The target is a winged helix-turn-helix transcriptional regulator from Granulicella, or possibly one domain of it.

Target sequence: MAKSKKNRIDWAEANAACEALTEQQDSLTRDIVTRLAEKWTLWALAELAEAEGPLRFSRLMERVEGVSQKSLTKVLRQLERDGLVTRTVFAEVPPRVEYAITDLALEMLELVHPLWRWTTINIAKFEAAHAGYDRGHGR

Starting binder, a 90-residue minibinder: ELTVAEYLESPDASFEERLSALIEVMAEAADAGGEESREYAEDLFWEYAWEFVLEYDDDFDEDIDEEELEEFMLAQMSPEEREIYDRFKQ

A model of the two together, with the target as the first chain:
């Protein structure tokens, strides 16, 4: 009878999908995933999704507690470039600038949220592993 | 003829033109008076200031802070623009 752990990922299909990418597409794929793991990026996206409408920069900054203006500006520029956020400028006096989440970003959050939840549920296991390692390695 | 918003957003506008438009926002807020108008203009100033610097030099020193950004922006201002900025910030 089968005695090893089953891998629920179809590795043949996953490998074929990766092999279909050009080198540039493969690099962009890794960049997008890497950027989403950065400190402020997912938080900013989540706050825009929760607002269910456009936010001005300062209102978003209040929601992403502790972020600097510099960091939030960099995050929003990259998210706009990736098509995950829209930036809209209304030619009022003075101009009004608003940010909104895109449907693409909402799809991405649906994929990422289960990972966040799984990590939260398992946080005690990670803490125990750290403590065990640190005790065994003279930390 | 471009509006203030169009200058701020135009990829073809020079840094100097975009800075002048930003100073005009501050001048209008100062003339209008009121704390809400000034807060909003200051928020716009910093939002665009960071965007301009990042667009102007992607390798701009990661360690710069708001004071250093302000010094950079001041150095780019004409004497007339600096006077408007100083009045706004008093």

The site on the target takes in a helical face, including Arg59, Gln69, Lys70, Thr73, Lys74, Arg77 and Glu80, and the neighboring Arg56. Beside it, strands carrying Arg87, Val89, Val97 and Tyr99 flank a loop with Val93, Pro94 and Pro95.

Every structure and binding outcome here comes from calculation, not measurement. The starting binder, our first running best, has no reliable predicted placement on the target. Each round makes substitutions in the running best and is compared with it.

## Round 1

Q: What happens with E55Q+E62Q, in the binder's helix 3 and the following loop?

A: The pair is disfavored by the calculation. Two acids become neutral amides, but neither version docks convincingly, so no contact explains the result.

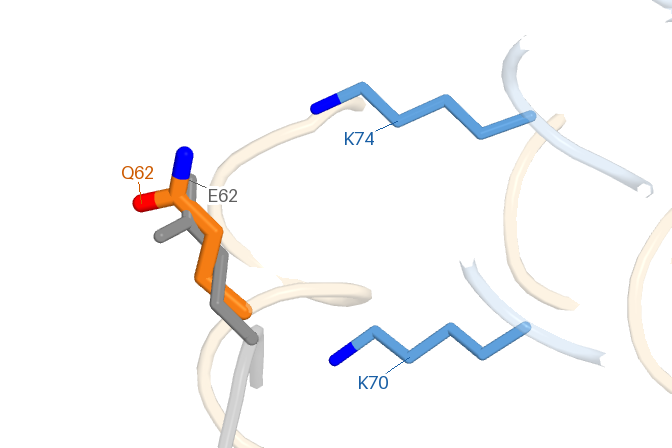
E62Q near target Lys70 and Lys74, with the old side chain gray, the new one orange and target residues blue. Throughout, dashed lines are the polar contacts of just the one model drawn; only those that persist from model to model count as bonds in the text.

## Round 2

Q: How does E9Q, in helix 1, fare?

A: It is predicted to bind worse. The side chain keeps its length and loses its charge, and the binder's placement stays uncertain.

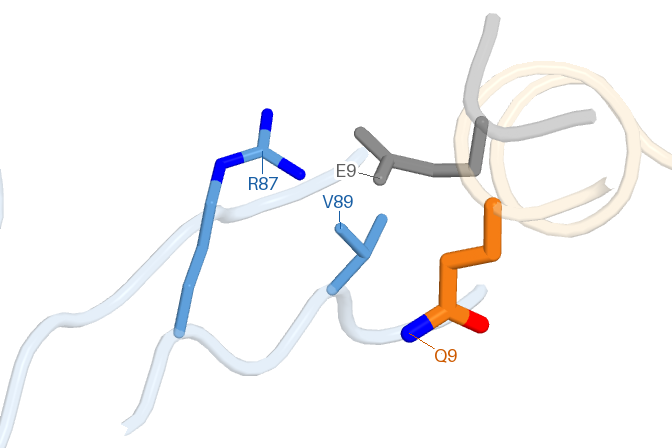
E9Q with target Arg87 and Val89.

## Round 3

Q: What about Y40F+E62F, putting phenylalanine in helix 3 and the loop?

A: The predicted effect is negative. A hydroxyl and a charge are removed, but without a trustworthy model of the complex we cannot say which matters.

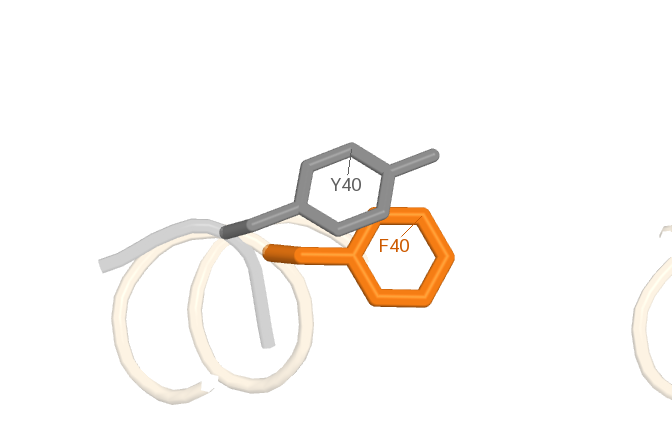
Y40F, with the old binder overlaid on the new pose and no target residue near enough to draw.

## Round 4

Q: Suppose E9L+L54D takes an acid from helix 1 and adds one to helix 3?

A: The calculation disfavors the exchange. The binder still finds no definite position, leaving no contacts to interpret.

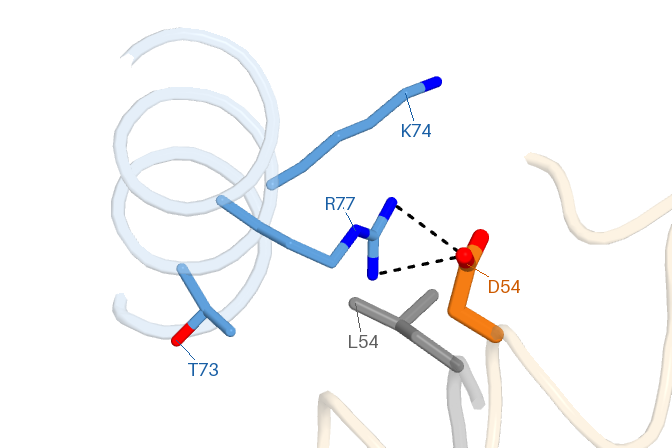
L54D with target Thr73, Lys74 and Arg77.

## Round 5

Q: What does E62W, a large aromatic in the loop, do alone?

A: This variant is predicted to bind worse, again with no dependable docking to explain why. The starting sequence remains the running best.

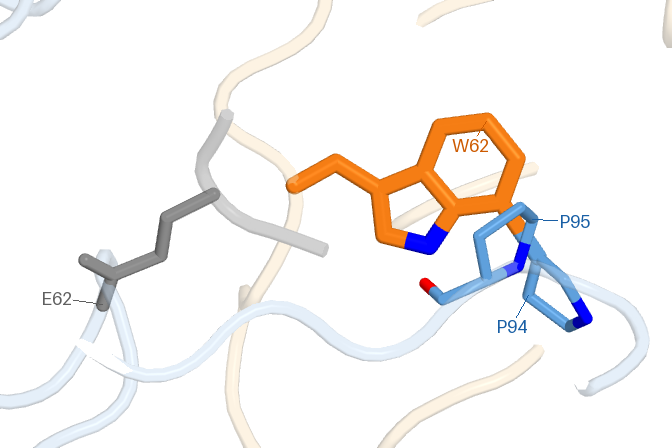
E62W near target Pro94 and Pro95, with the old binder overlaid on the new pose.

## Round 6

Q: How does the calculation treat E28Q, in helix 2?

A: It is favored, and becomes the running best. The binder now has a credible pose, with its Gln28 resting against target Val93 and Pro94. That stretch of loop is nonpolar, so a neutral amide is probably easier to accommodate than a carboxylate, which is costly to strip of water.

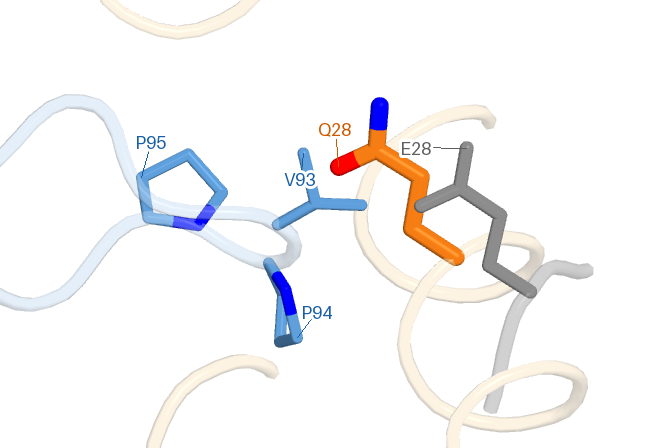
E28Q with target Val93, Pro94 and Pro95.

## Round 7

Q: What follows from E39W+W50D, both in helix 3?

A: The modelled interface deteriorates sharply, and the pose dissolves. Binder Glu39 forms salt bridges with target Arg56 and Arg59, while binder Trp50 lies against target Gln69, Lys70 and Thr73. Tryptophan cannot pair charges and aspartate offers little packing surface, so either substitution could be responsible.

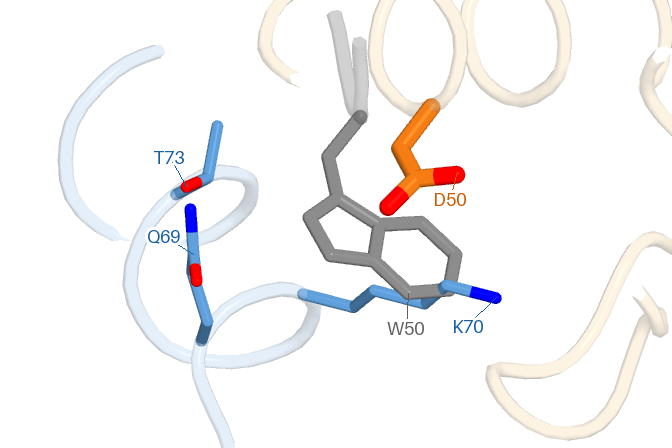
W50D with target Gln69, Lys70 and Thr73.

## Round 8

Q: And E9D+E62A, shortening side chains in helix 1 and the loop?

A: The predicted effect is strongly negative, with no reliable placement left. In the running best, Glu9 pairs with target Arg87 and touches target Val89, whereas Glu62 only grazes target Lys70. Aspartate keeps the charge but may lack the reach, although the alanine could also contribute.

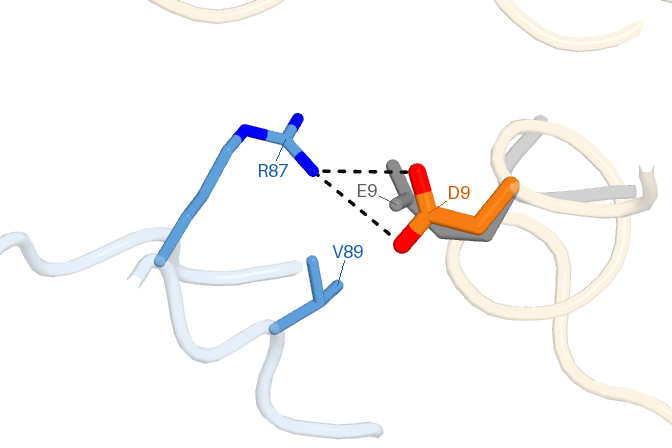
E9D with target Arg87 and Val89.

## Round 9

Q: What if both tryptophans of helix 3 change, in W46Y+W50D?

A: The design is predicted to bind far worse and no longer docks convincingly. Binder Trp46 and Trp50 both cover target Gln69, with Trp50 extending over target Lys70 and Thr73. Smaller, more polar replacements probably leave this patch poorly covered. W50D has now appeared in two large setbacks, but never alone.

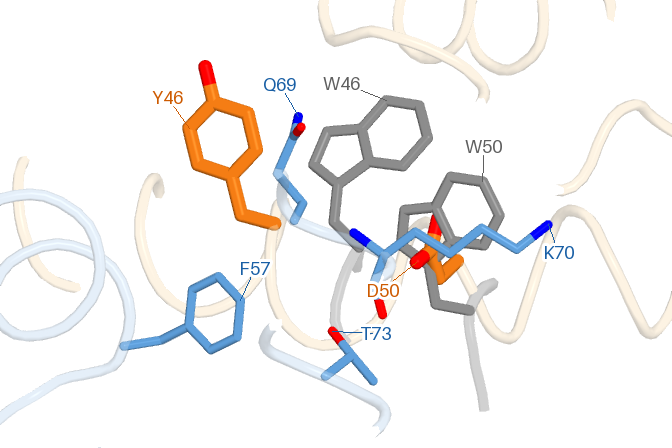
W50D and W46Y with target Phe57, Gln69, Lys70 and Thr73.

## Round 10

Q: What is the effect of L44D, in the middle of helix 3?

A: It is heavily disfavored by the calculation, and the pose is lost. Binder Leu44 nestles against target Pro95 and Val97. Aspartate would put a charge on that hydrophobic surface, a likely explanation for the loss. Here a single substitution accounts for the result.

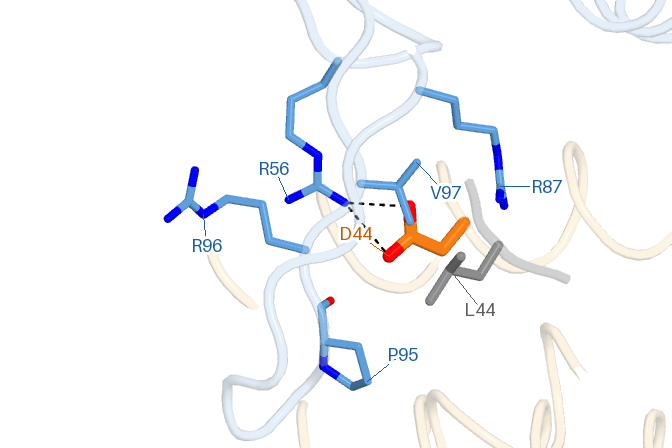
L44D with target Arg56, Arg87, Pro95, Arg96 and Val97.

## Round 11

Q: Where does E9F+L54A, in helices 1 and 3, take us?

A: The modelled interface deteriorates badly, until the placement is uncertain. Phenylalanine cannot reproduce the salt bridge from binder Glu9 to target Arg87, and alanine is probably too small to replace binder Leu54 against target Thr73 and Lys74. The two effects cannot be separated.

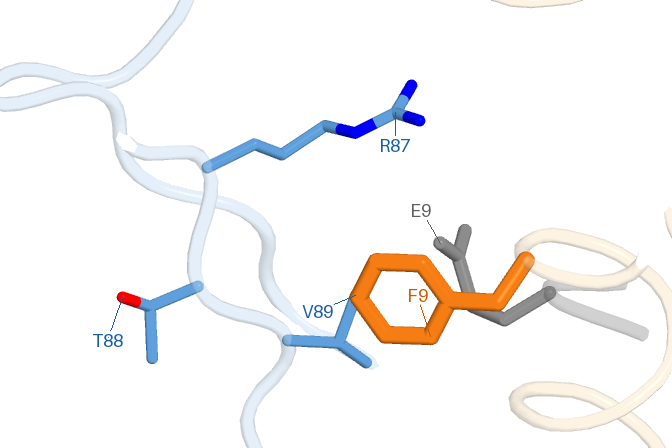
E9F with target Arg87, Thr88 and Val89.

## Round 12

Q: How about A29I+W46Y, in helices 2 and 3?

A: Predicted binding is much worse, and no firm pose survives. Binder Ala29 only brushes target Pro94, so a branched isoleucine might crowd the loop. Tyrosine may also cover target Gln69 less well than binder Trp46 does. Both variants containing W46Y fare badly, though neither isolates it.

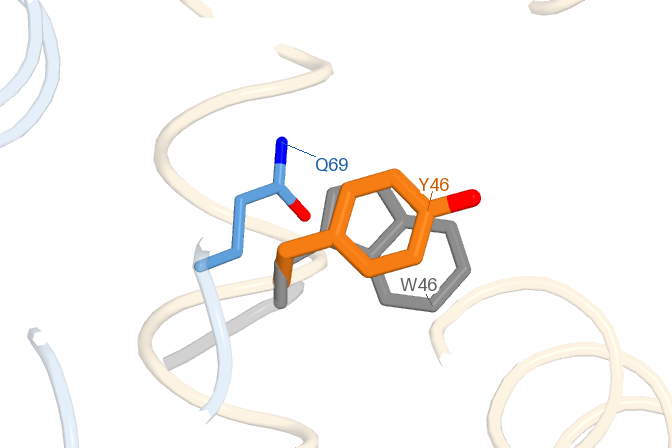
W46Y with target Gln69.

## Round 13

Q: What comes of E51R+D57S, a charge reversal in helix 3 and a serine just beyond it?

A: The modelled interface improves, giving a new running best. Binder Glu51 pairs with target Arg77; Arg51 instead forms a salt bridge with target Glu80 and packs against target Arg87, despite their like charges. Binder position 57 has no lasting contact either way.

Elsewhere, binder Tyr40 gains packing and a backbone hydrogen bond at target Pro95, and binder Tyr48 meets target Val97. Binder Gln28 and Ser37 leave target Pro94, and binder Glu39 releases target Arg56. The gain may reflect this whole rearrangement.

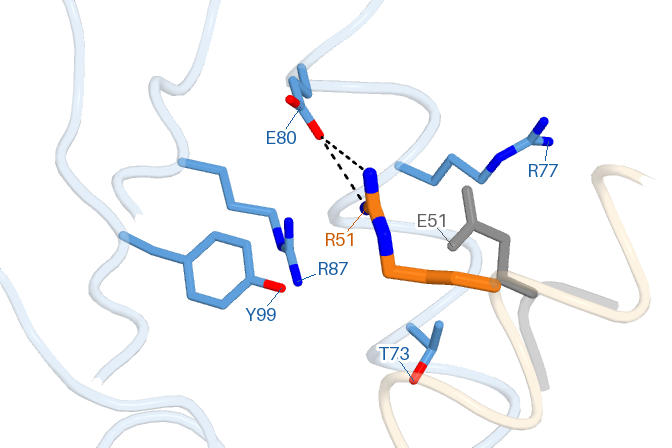
E51R with target Thr73, Arg77, Glu80, Arg87 and Tyr99.

## Round 14

Q: How does Y40K, early in helix 3, compare?

A: The predicted effect is negative. Binder Tyr40 packs against target Arg56, Pro94 and Pro95 and hydrogen-bonds to the backbone of target Pro95 and Val97. Lysine stays against target Arg56 and Pro94, reaches Arg96, and adds a salt bridge to Glu92 and a hydrogen bond to Pro94's backbone.

Binder Glu39 regains its arginine partners and Gln28 its proline, while Tyr48 loses target Val97. New salt bridges need not mean a net gain: perhaps a positive charge sits poorly beside the target's arginines.

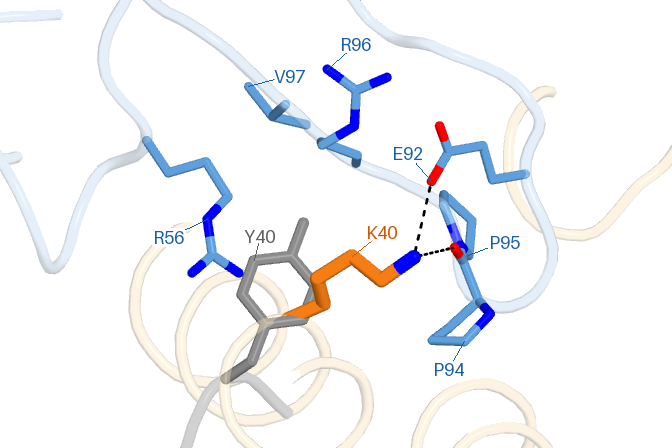
Y40K with target Arg56, Glu92, Pro94, Pro95, Arg96 and Val97.

## Round 15

Q: What happens when Y48G+R51S trims two large side chains of helix 3?

A: Predicted binding is about the same, so the running best stands. Glycine gives up binder Tyr48's hydrogen bond to target Arg87 and its packing on target Arg87 and Val97. Binder Ser51 trades the salt bridge with target Glu80 for a hydrogen bond and packing at target Arg77.

Binder Tyr40 and Leu54 also lose some contacts, but Gln28 and Ser37 return to target Pro94, and Glu39 to target Arg56. These recoveries may offset the losses.

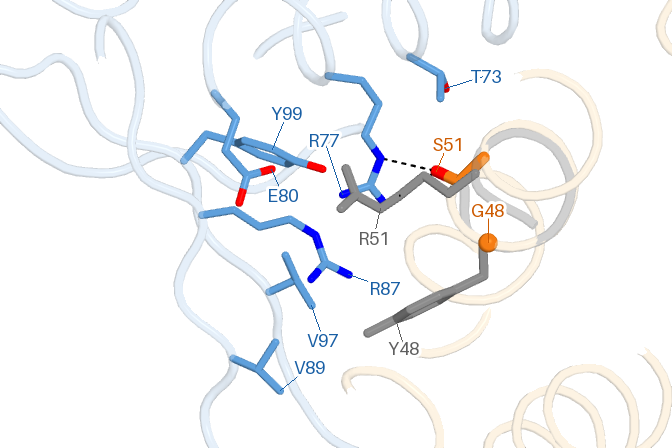
R51S and Y48G with target Arg77, Glu80, Arg87 and Val97.

## Round 16

Q: What about D61S+I64F, in the loop after helix 3?

A: The predicted effect is essentially neutral, and neither substitution is kept. Binder Asp61's salt bridge with target Lys74 gives way to a backbone hydrogen bond with target Lys70. Binder position 64 bonds to that same lysine through its backbone with either side chain, which may explain its tolerance.

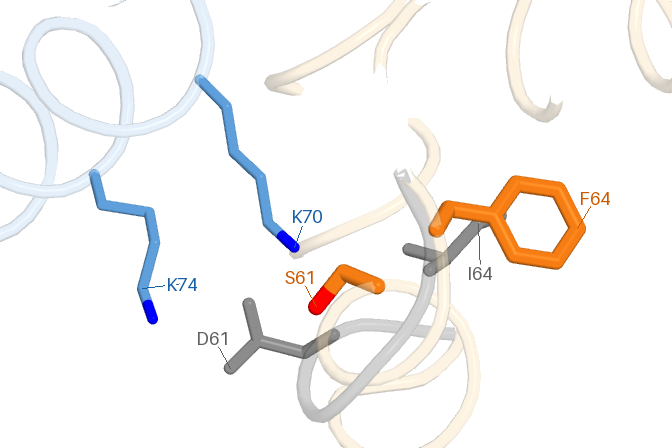
D61S and I64F with target Lys70 and Lys74.

## Round 17

Q: How is A32L+Y40I, placing aliphatic side chains in helices 2 and 3, received?

A: The pair is favored by the calculation and carried forward. Binder Leu32 lightly touches target Val93 and Pro94, where alanine makes no stable contact. Binder Ile40 keeps tyrosine's packing on target Arg56 but gives up its proline contacts and hydrogen bonds.

Meanwhile binder Gln28 regains target Pro94, and binder Glu39 pairs with target Arg56 and Arg59. Lysine at position 40 restores those contacts too, so they cannot be the whole explanation. Isoleucine's lack of charge may help, as may the leucine.

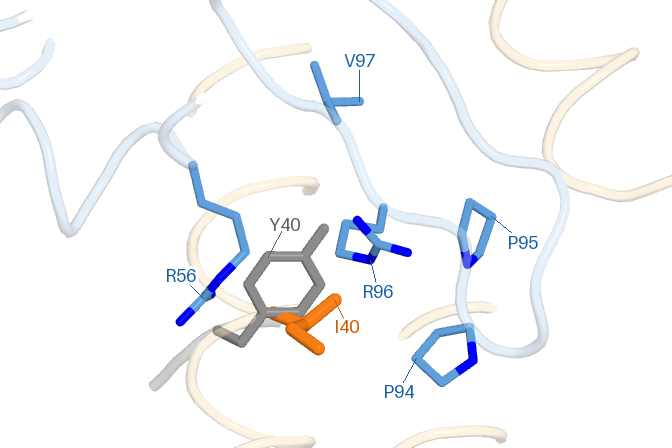
Y40I with target Arg56, Pro94, Pro95, Arg96 and Val97.

## Round 18

Q: What does G34T+L54F do, in the loop after helix 2 and late in helix 3?

A: It is predicted to bind better and becomes the running best. Binder Leu54 lies against target Lys74 and Arg77, and phenylalanine extends that coverage to target Thr73. A flat ring plausibly suits the long hydrocarbon stems of these basic residues. Binder position 34 has no persistent target contact before or after, but an indirect effect of threonine remains possible.

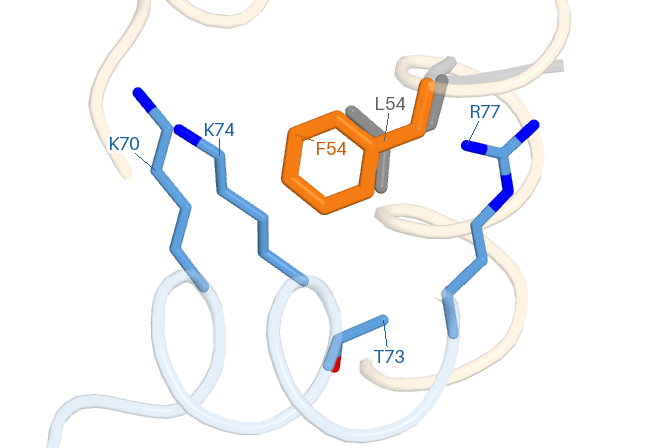
L54F with target Lys70, Thr73, Lys74 and Arg77.

## Round 19

Q: What is the result of E66D, shortening an acid in helix 4?

A: The modelled interface improves, and the substitution is kept. Binder Glu66 scarcely reaches target Gln69, whereas Asp66 packs against it and hydrogen-bonds to the backbone of target Gln69 and Lys70. The shorter side chain probably positions its carboxylate better for the backbone amides at the start of that target helix.

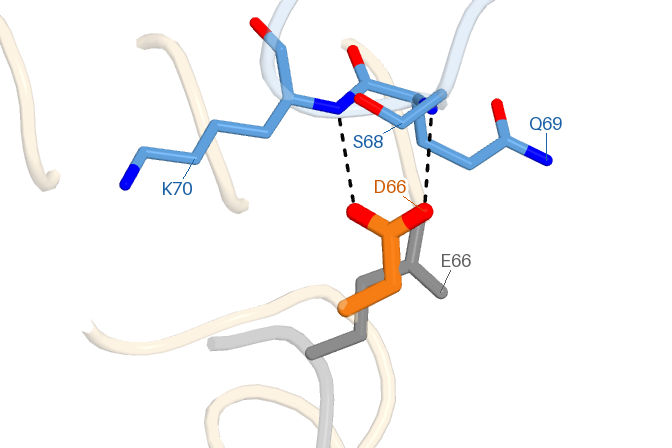
E66D with target Ser68, Gln69 and Lys70.

## The resulting design

The best design overall carries E28Q+A32L+G34T+Y40I+E51R+L54F+D57S+E66D. It has a confidently modelled interface and is predicted to bind far better than the start.

Final binder: ELTVAEYLESPDASFEERLSALIEVMAQAADLGTEESREIAEDLFWEYAWRFVFEYSDDFDEDIDDEELEEFMLAQMSPEEREIYDRFKQ

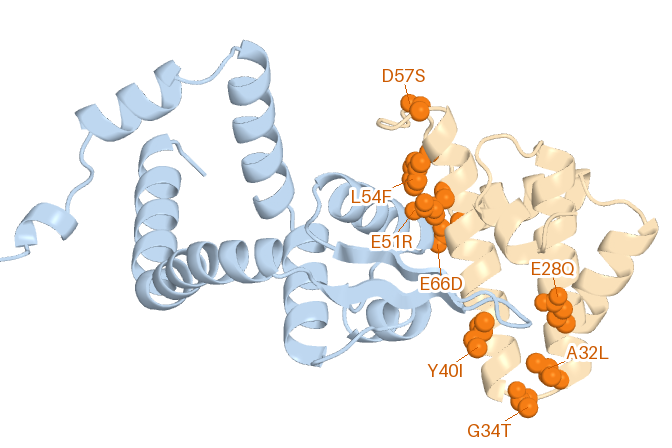
The final complex, with the target pale blue, the binder pale orange and side chains differing from the start as orange spheres.

## What this target wants

The predictions favor a helix laid across the site, with acids facing the target's arginines. In the final model, binder Glu39 and Asp43 pair with target Arg56, and Glu39 also with Arg59. Binder Glu9 and Glu47 pair with target Arg87, and binder Asp58 with target Arg77. Of these acids, only Glu9 and Glu39 are probed by substitution. A short acid at binder position 66 suits the backbone of target Gln69 and Lys70.

Along the target's helical face, the predictions favor broad aromatics: binder Trp46, Trp50 and Phe54, spanning target Gln69 to Arg77. Near the target's proline loop and strands they favor uncharged residues, with binder Leu44 against Pro95 and Val97, binder Gln28 against Val93 and Pro94, and binder Ile40 beside Arg56 and Arg96. Binder positions 48, 51, 61 and 64 appear more forgiving.

The clearest things to avoid in the binder, by these calculations, are an acid at 28 or 44 and lysine at 40. Replacing Glu9 or Glu39, or shrinking the side chains at 46, 50 or 54, also looks risky, though that evidence comes mostly from paired substitutions.